Researcher: The target is a bacterial four-helix bundle protein, with this sequence: MTDAEDLRGRTKAFALRVIVMYSALSRRDPAQVLGRQVLRSATSVGANYREAQRGRSKAEFIAKIGDCLKELDETAYWLALLEEAAIVPAAKLVALRDECNQLLAIFTAISKKAKG

The starting minibinder is: MAELIFEAINKLAKEVDDEDEVYAAIYEMEEQAIIFADEDDEAWYIAWKIAEFFKKAYKKKNGDLTEEDLEKFLKE

Computed backbone of the complex, before any changes:
């Protein structure tokens, strides 16, 4: 798909890829503890973005974009922990971590433009 | 196992407005499954089943599918 597709689709695809990863994780702790955290944070990014689009003011939009950034930061952290705790090999996380970082950059740019 | 996955899939299926987006999402899910399945055929099968369940949820617009449906589907 092209970059002309809206960010709604991109954040949804990212969430679905995390769901696939979660479904393949060990059902035991600590994999489940970390997996549940990344599942919640990754799926919240797109939800918050859609709320930002429905916002009725500039301030509401900026606040919800900020929520997207917080969830992306958290997602990056949980992905790093899955790798560092040796729960998921680094090679299997490269693409997800790269997309998470790209989304962080995109939402940062959106936030800066909206503020000013 | 299925509770969190169902909740996430169900929410995401409601957000899809466009069949092309559905198939693009399924493609992304299948690629992610390939990354994980190089060592584990069971993981690939589970990931493939999740992608198929997402398609079902989209077609139903979440009216008829339940967490129990996902659990049964994954056991098939």
């Amino acid at each position: 798909m092209t970059d002309a597709e809206d960010l709604r689709g991109r954040t949804k695809a990212f969430a679905l890829r995390v769901i696939v990863m979660y479904s393949a994780l060990s059902r035991r702790d600590p994999a489940q503890v970390l997996g549940r955290q990344v599942l919640r944070s990754a799926t919240s990014v797109g939800a918050n973005y859609r709320e930002a689009q429905r916002g009725r003011s500039k301030a509401e939009f900026i606040a919800k974009i900020g929520d997207c950034l917080k969830e992306l930061d958290e997602t990056a952290y949980w992905l790093a922990l899955l790798e560092e705790a040796a729960i998921v090999p680094a090679a299997k996380l490269v693409a997800l971590r790269d997309e998470c970082n790209q989304l962080l950059a995109i939402f940062t740019a959106i936030s800066k433009k909206a503020k000013g | 196992m299925a509770e969190l996955i169902f909740e996430a899939i169900n929410k995401l299926a409601k957000e899809v407005d466009d069949e092309d987006e559905v198939y693009a999402a399924i493609y992304e899910m299948e690629e992610q499954a390939i990354i994980f399945a190089d060592e584990d055929d069971e993981a690939w099968y589970i990931a493939w089943k999740i992608a198929e369940f997402f398609k079902k949820a989209y077609k139903k617009k979440n009216g008829d599918l339940t967490e129990e449906d996902l659990e049964k589907f994954l056991k098939e």

Modeller: All the structures and binding effects here come from computation, not measurement.

Researcher: Would L4E, in the binder's first helix, be predicted to strengthen its grip on the target?

Modeller: No, predicted binding stays roughly where it was. Neither the leucine nor the glutamate version settles into a reliable position on the target, so there are no contacts to compare. The starting design remains the reference.

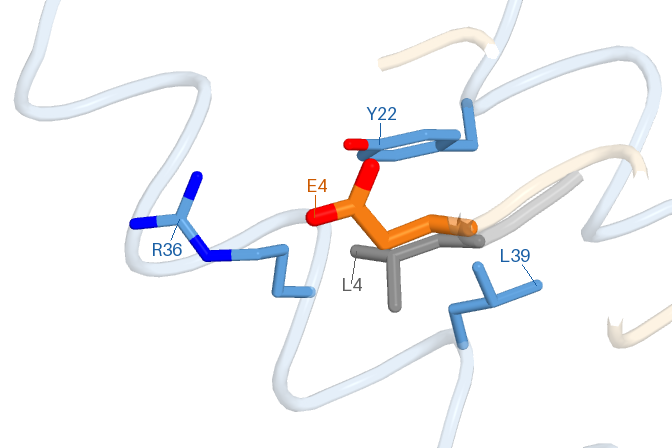
L4E near target Y22, R36 and L39, with the old side chain gray, the new one orange and target residues blue. Only one of the repeated predictions is pictured each time, with dashes for its possible hydrogen bonds; only those that persist from model to model count as bonds in the text.

Researcher: Does the E21T variant, in the second helix, outperform the reference?

Modeller: No, it is predicted to underperform. Threonine removes a negative charge and is less suited to a helix than glutamate, but with both binding modes uncertain, I cannot tie the loss to a contact.

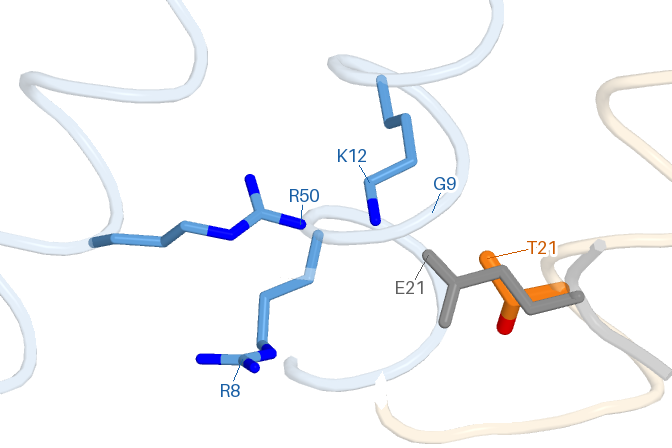
E21T with target R8, G9, K12 and R50.

Researcher: Does L12N, in the first helix, leave binding intact?

Modeller: No, it impairs predicted binding. A hydrophobic side chain that favours helices becomes a polar one that does not. That may matter, although neither version docks convincingly.

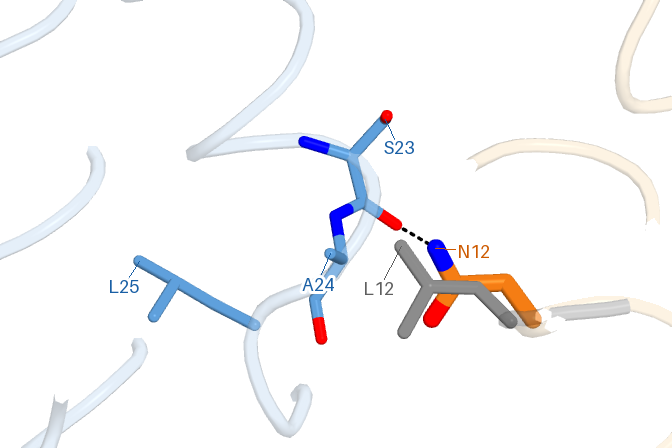
L12N with target S23, A24 and L25, the old binder laid onto the new pose.

Researcher: Would you expect I9L and L12V in the first helix, with A24K and E28A in the second, to loosen the binder's hold?

Modeller: No, the modelled hold is about the same. Two replacements reshape hydrophobic side chains and two alter charge, yet the binder still finds no definite site. None is kept.

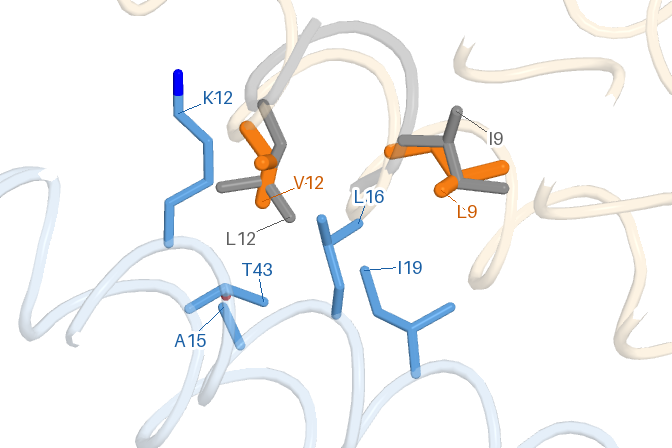
L12V and I9L with target K12, A15, L16, I19 and T43.

Researcher: Is complex formation favoured or disfavoured by E15K, D17E, F36W and E39Q together?

Modeller: Disfavoured, by prediction. The set reverses a charge in the first helix, enlarges an aromatic in the second and alters two loop acids. With no dependable pose, the cause stays open.

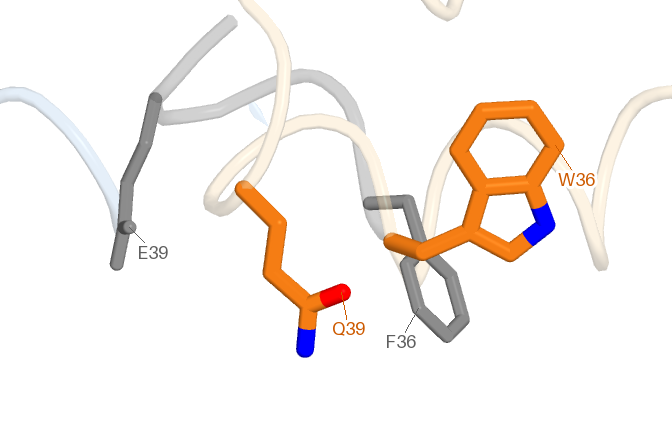
F36W and E39Q, the old binder laid onto the new pose, with no target residue close enough to draw.

Researcher: Would F36L alone strengthen the grip?

Modeller: No, it weakens the predicted grip. Leucine keeps this second-helix position hydrophobic while swapping a flat ring for a smaller, branched group. The docking is still too uncertain to explain why.

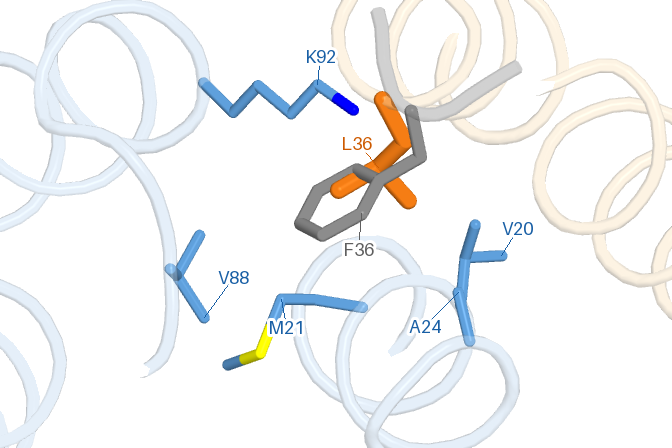
F36L with target V20, M21, A24, V88 and K92.

Researcher: Does the A25L variant, also in the second helix, outperform the reference?

Modeller: Yes, by a large predicted margin, and the binder now takes up a well-defined position. Its L25 rests against target K12, A13 and L16. Leucine reaches much farther than alanine, and probably anchors the helix by covering the nonpolar surface of those residues, including the lysine's hydrocarbon stem. This variant becomes the reference.

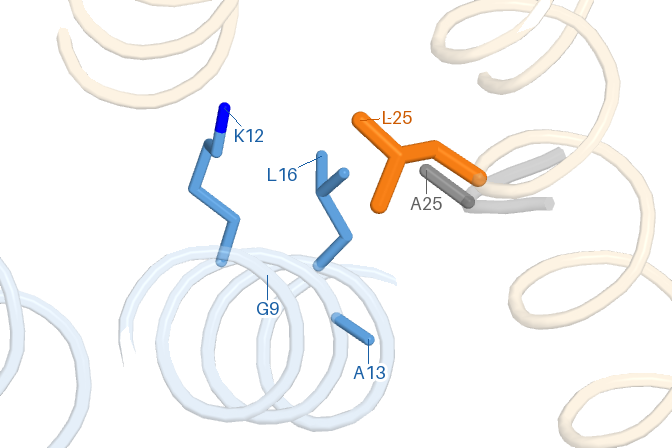
A25L with target G9, K12, A13 and L16.

Researcher: Does the combination of E15L, Q32E, D38G and I46Y leave binding intact?

Modeller: No, it severely impairs predicted binding. Binder position 15 loses its salt bridge to target R50, and the loop glycine at 38 gives up the one to target K92. Meanwhile, binder E32 turns a hydrogen bond with target R17 into a salt bridge, and Y46, in the third helix, adds a hydrogen bond to target R27. The losses may outweigh the gains, but the four effects cannot be separated. The reference stands.

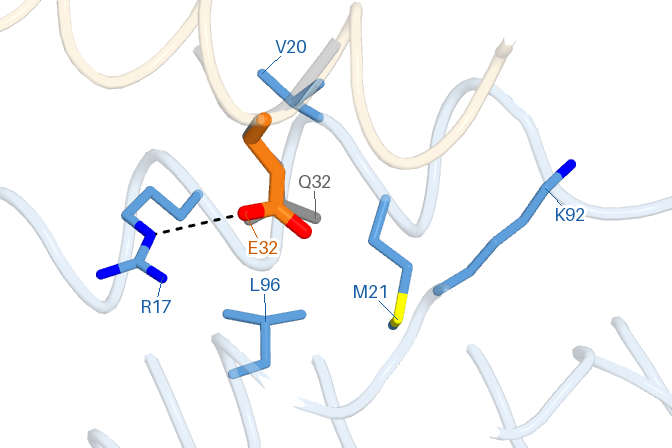
Q32E with target R17, V20, M21, K92 and L96.

Researcher: Would you expect F36M to loosen the hold?

Modeller: No, it tightens the modelled hold. Like the phenylalanine, methionine lies against target M21, A24 and K92, with a backbone hydrogen bond to K92. Its contact with target V88 goes, as does the one between binder I46 and target S23, so the gain is not explained by added contacts. Perhaps a flexible, unbranched chain fits better here, though leucine was only tried before there was a defined pose. M36 joins the reference.

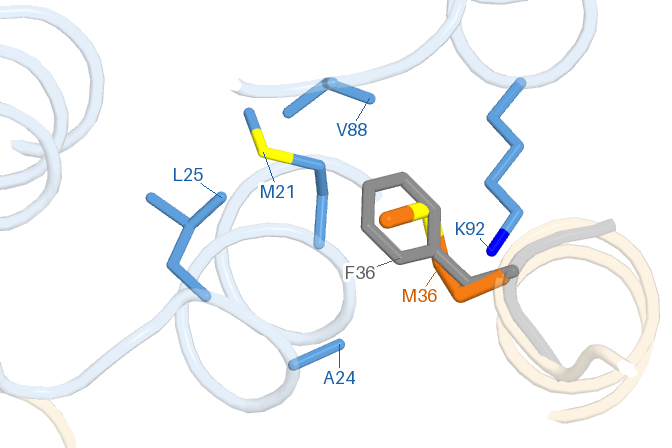
F36M with target M21, A24, L25, V88 and K92.

Researcher: Is complex formation favoured or disfavoured by E15W, in the first helix?

Modeller: Neither; it is predicted to be about unaffected. Tryptophan keeps the backbone hydrogen bond to target K12 and the packing against R50, loses the R50 salt bridge and reaches target A47. The broad ring may make up for the lost charge pair, so that bridge looks dispensable. The reference keeps E15.

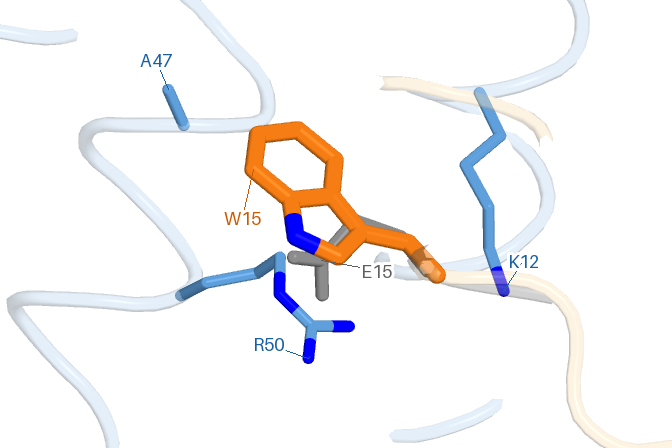
E15W with target K12, A47 and R50.

Researcher: Would M1L, L4R, L12F and E28I together strengthen the grip?

Modeller: No, the predicted grip is far weaker, and the defined pose is lost. All four positions touch the target in the reference: M1 meets target Y22, S23 and R27; L4 meets Y22, R36 and L39; L12 meets A15 and L16; and E28 meets A13 and R17. Arginine could be repelled by target R36, and phenylalanine could crowd the space leucine fills, but neither is tested alone.

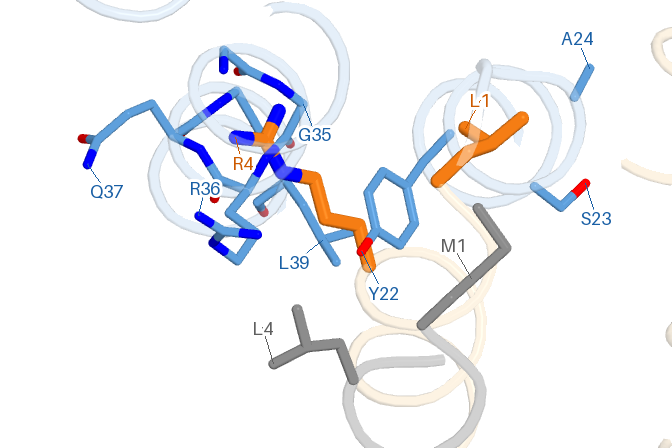
M1L and L4R with target Y22, S23, R36 and L39, the variant laid onto the earlier design's pose.

Researcher: Does a variant with L4E, E30K, W44L and I46Y outperform the reference?

Modeller: Yes, it outperforms in the predictions, and all four are carried forward. Binder E4 keeps target Y22 and R36 but lets go of L39. An acid plausibly suits the nearby arginine, though no salt bridge appears. Binder Y46 offers its hydroxyl group for a hydrogen bond to target R27, where isoleucine had no lasting contact, and binder M1 now also reaches target Q32. Positions 30 and 44, in the second and third helices, make no stable contact before or after. The credit belongs to the set.

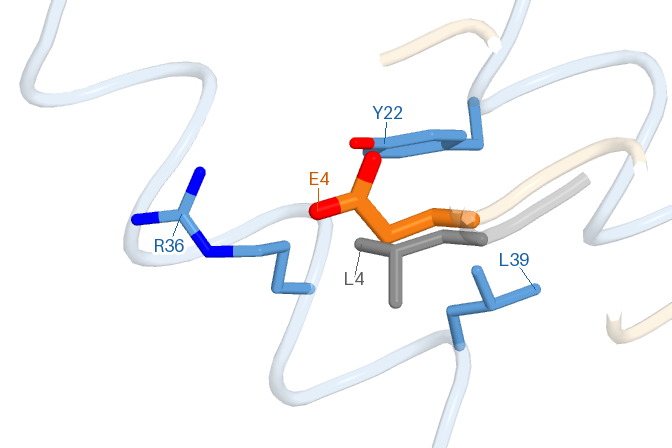
L4E with target Y22, R36 and L39.

Researcher: Does D17E, in the loop after the first helix, leave binding intact?

Modeller: Yes, predicted binding is essentially untouched. The aspartate only grazes target R8 and K12, while the longer glutamate forms a salt bridge with R8. An exposed charge pair may gain little over contact with water. The reference keeps D17.

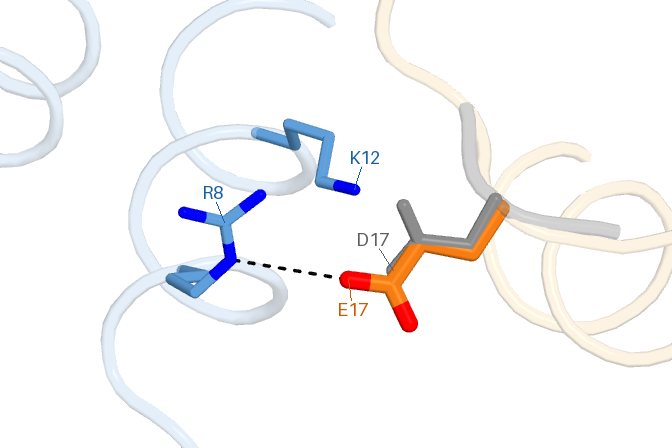
D17E with target R8 and K12.

Researcher: Would you expect L12E, A33I, I35N and Y46R to loosen the hold?

Modeller: Yes, the computed hold loosens sharply, and the binder no longer docks reliably. L12E brings a charge to the nonpolar target residues A15 and L16. I35N removes a hydrophobic partner of target K92, Y46R puts a positive charge where tyrosine bonded to target R27, and A33I adds bulk beside target V20. Any of these could contribute.

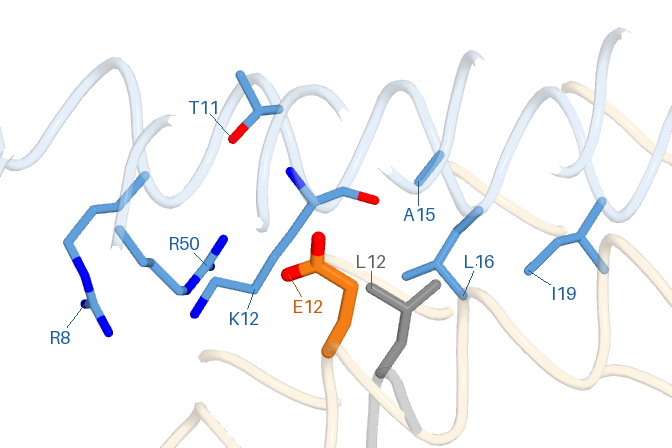
L12E with target K12, A15, L16 and I19, the variant laid onto the earlier design's pose.

Researcher: Is complex formation favoured or disfavoured by A2N, D17E, Q32E and I34K?

Modeller: Favoured, according to the prediction, and this becomes the reference. Binder E32, in the second helix, keeps glutamine's packing against target R17, V20 and L96, and upgrades the R17 hydrogen bond to a salt bridge. That is the clearest change, though it is not isolated. Binder N2 just brushes target R27, E17 only skims R8 and K12 here, and position 34 has no persistent contact either way. Since Q32E and I46Y have now both appeared in improved variants, suspicion for their earlier joint setback shifts toward E15L, D38G or that particular combination.

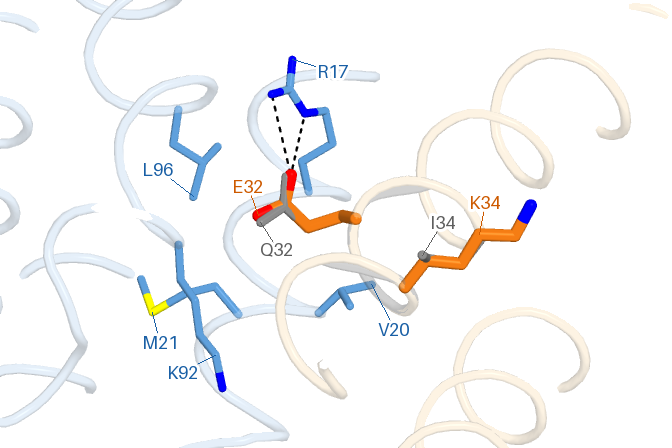
Q32E and I34K with target R17, V20, M21, K92 and L96.

Researcher: Would M1F, I5V, E32A and M36E strengthen the grip?

Modeller: No, they greatly weaken the predicted grip. At the binder's N-terminus, F1 picks up target S23 but drops L25 and Q32, while the shorter V5 loses S23. Alanine at 32 retains only target V20, giving up L96 and the R17 salt bridge, and binder E28 slips off R17 too. E36 trades packing on target A24 and K92 for V20, bringing a charge to a largely nonpolar patch. The damage is probably shared.

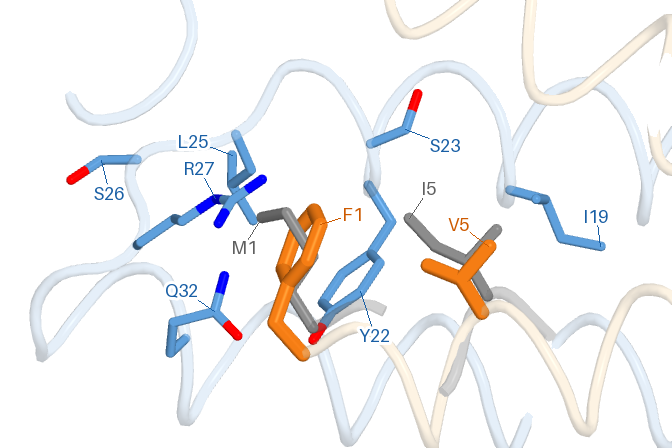
M1F and I5V with target Y22, S23, L25, R27 and Q32.

Researcher: Does the variant with E17L, E21A, E28D and M29I outperform the reference?

Modeller: No, it is predicted to underperform badly, with no trustworthy pose. Besides removing a loop charge, it changes three contacts on the binder's second helix. Alanine cannot keep E21's salt bridge to target K12, aspartate shortens E28's reach toward target A13 and R17, and branched isoleucine may not lie across target L16 and V20 as M29 does. Their separate costs are unknown.

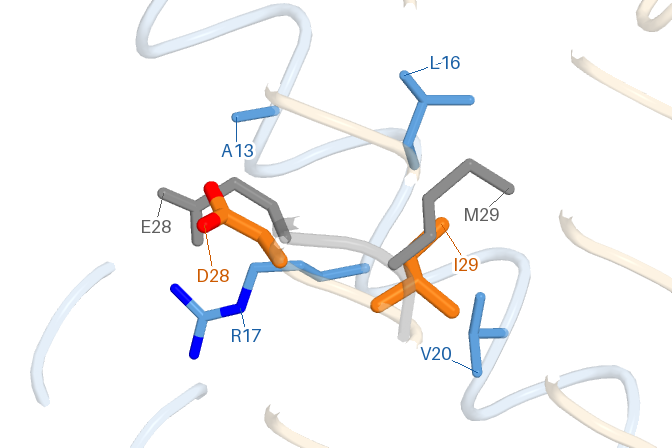
M29I and E28D with target A13, L16, R17 and V20, the variant laid onto the earlier design's pose.

Researcher: Does A43Q, in the third helix, leave binding intact?

Modeller: Yes, the modelled binding is much the same. Glutamine extends to target A24, where alanine had no regular partner, while binder M1 loses touch with target Q32. These small changes may cancel out, and the reference keeps A43.

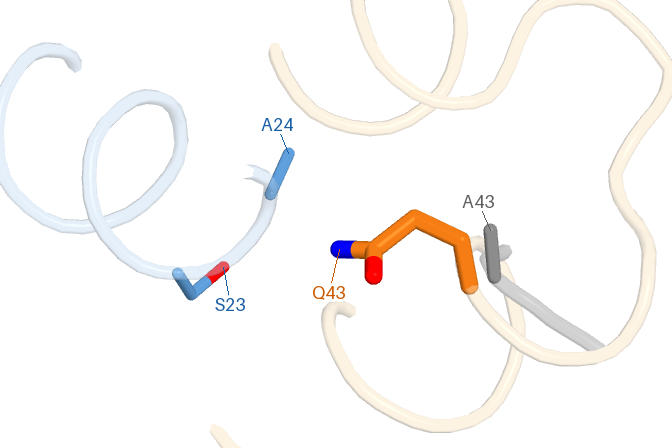
A43Q with target S23 and A24.

Researcher: Would you expect M1P, E4M, E32L and A33E to loosen the hold?

Modeller: Yes, the predicted hold is much looser. Binder P1 keeps target R27 and Q32 but loses Y22 and L25. Binder L32 preserves the packing at its position but cannot form the salt bridge to target R17. Binder M4 regains target L39 and E33 presses against target V20, although a charge is a poor match for valine. The lost packing and charge pair are plausible causes, with none singled out.

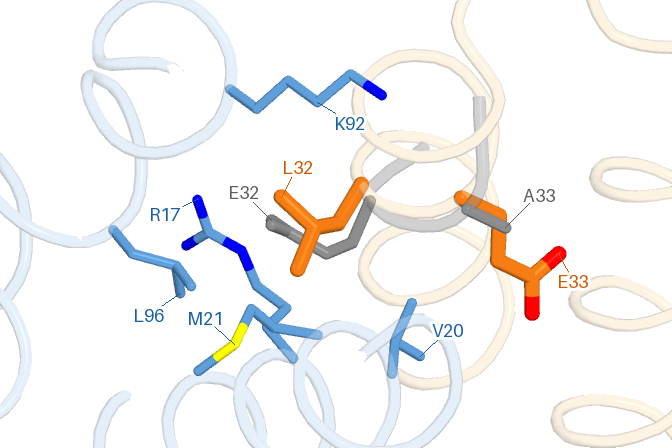
E32L and A33E with target R17, V20, M21, K92 and L96.

Researcher: Which design comes out best overall?

Modeller: The one carrying A25L, F36M, the set of L4E, E30K, W44L and I46Y, and the set of A2N, D17E, Q32E and I34K. It is predicted to bind far better than the start, with a well-defined interface. Its sequence is: MNEEIFEAINKLAKEVEDEDEVYALIYEMKEEAKIMADEDDEALYYAWKIAEFFKKAYKKKNGDLTEEDLEKFLKE

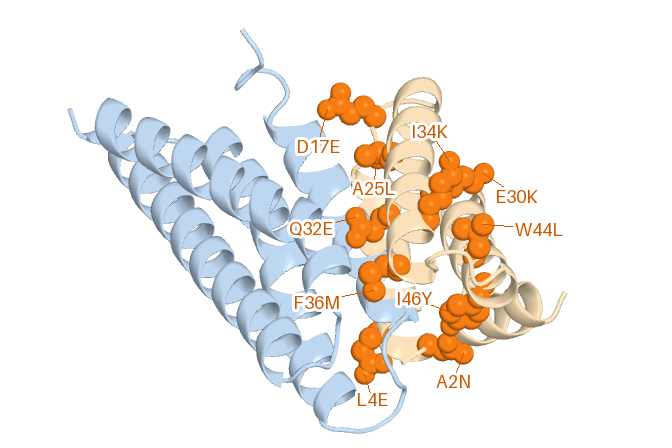
The final complex, with the target pale blue, the binder pale orange and side chains that differ from the start as orange spheres.

Researcher: What does this target want from a binder?

Modeller: The predictions favour hydrophobic cover along the target helix running from K12 to A24. The clearest evidence is for leucine at binder position 25, against target K12, A13 and L16, and methionine at 36, against target M21, A24 and K92. Between and beside them, binder L12, M29 and F54 converge on target L16, while A8 and I9 cover target I19. At one end, binder M1 and I5 lie on target Y22, and Y46 now rests on target S23.

Around that core, the predictions favour acids facing the target's positive residues: binder E21 with K12, E32 with R17 and, more loosely, E4 near R36 and D38 near K92. Much of that evidence comes from grouped replacements. Extra salt bridges need not help, since binder position 15 does as well with tryptophan and position 17 gains nothing from glutamate alone.

They disfavour making binder L12 polar, and sets of replacements that strip away acids, shorten packed side chains, put charges on the nonpolar patch or place arginine beside the target's own arginines.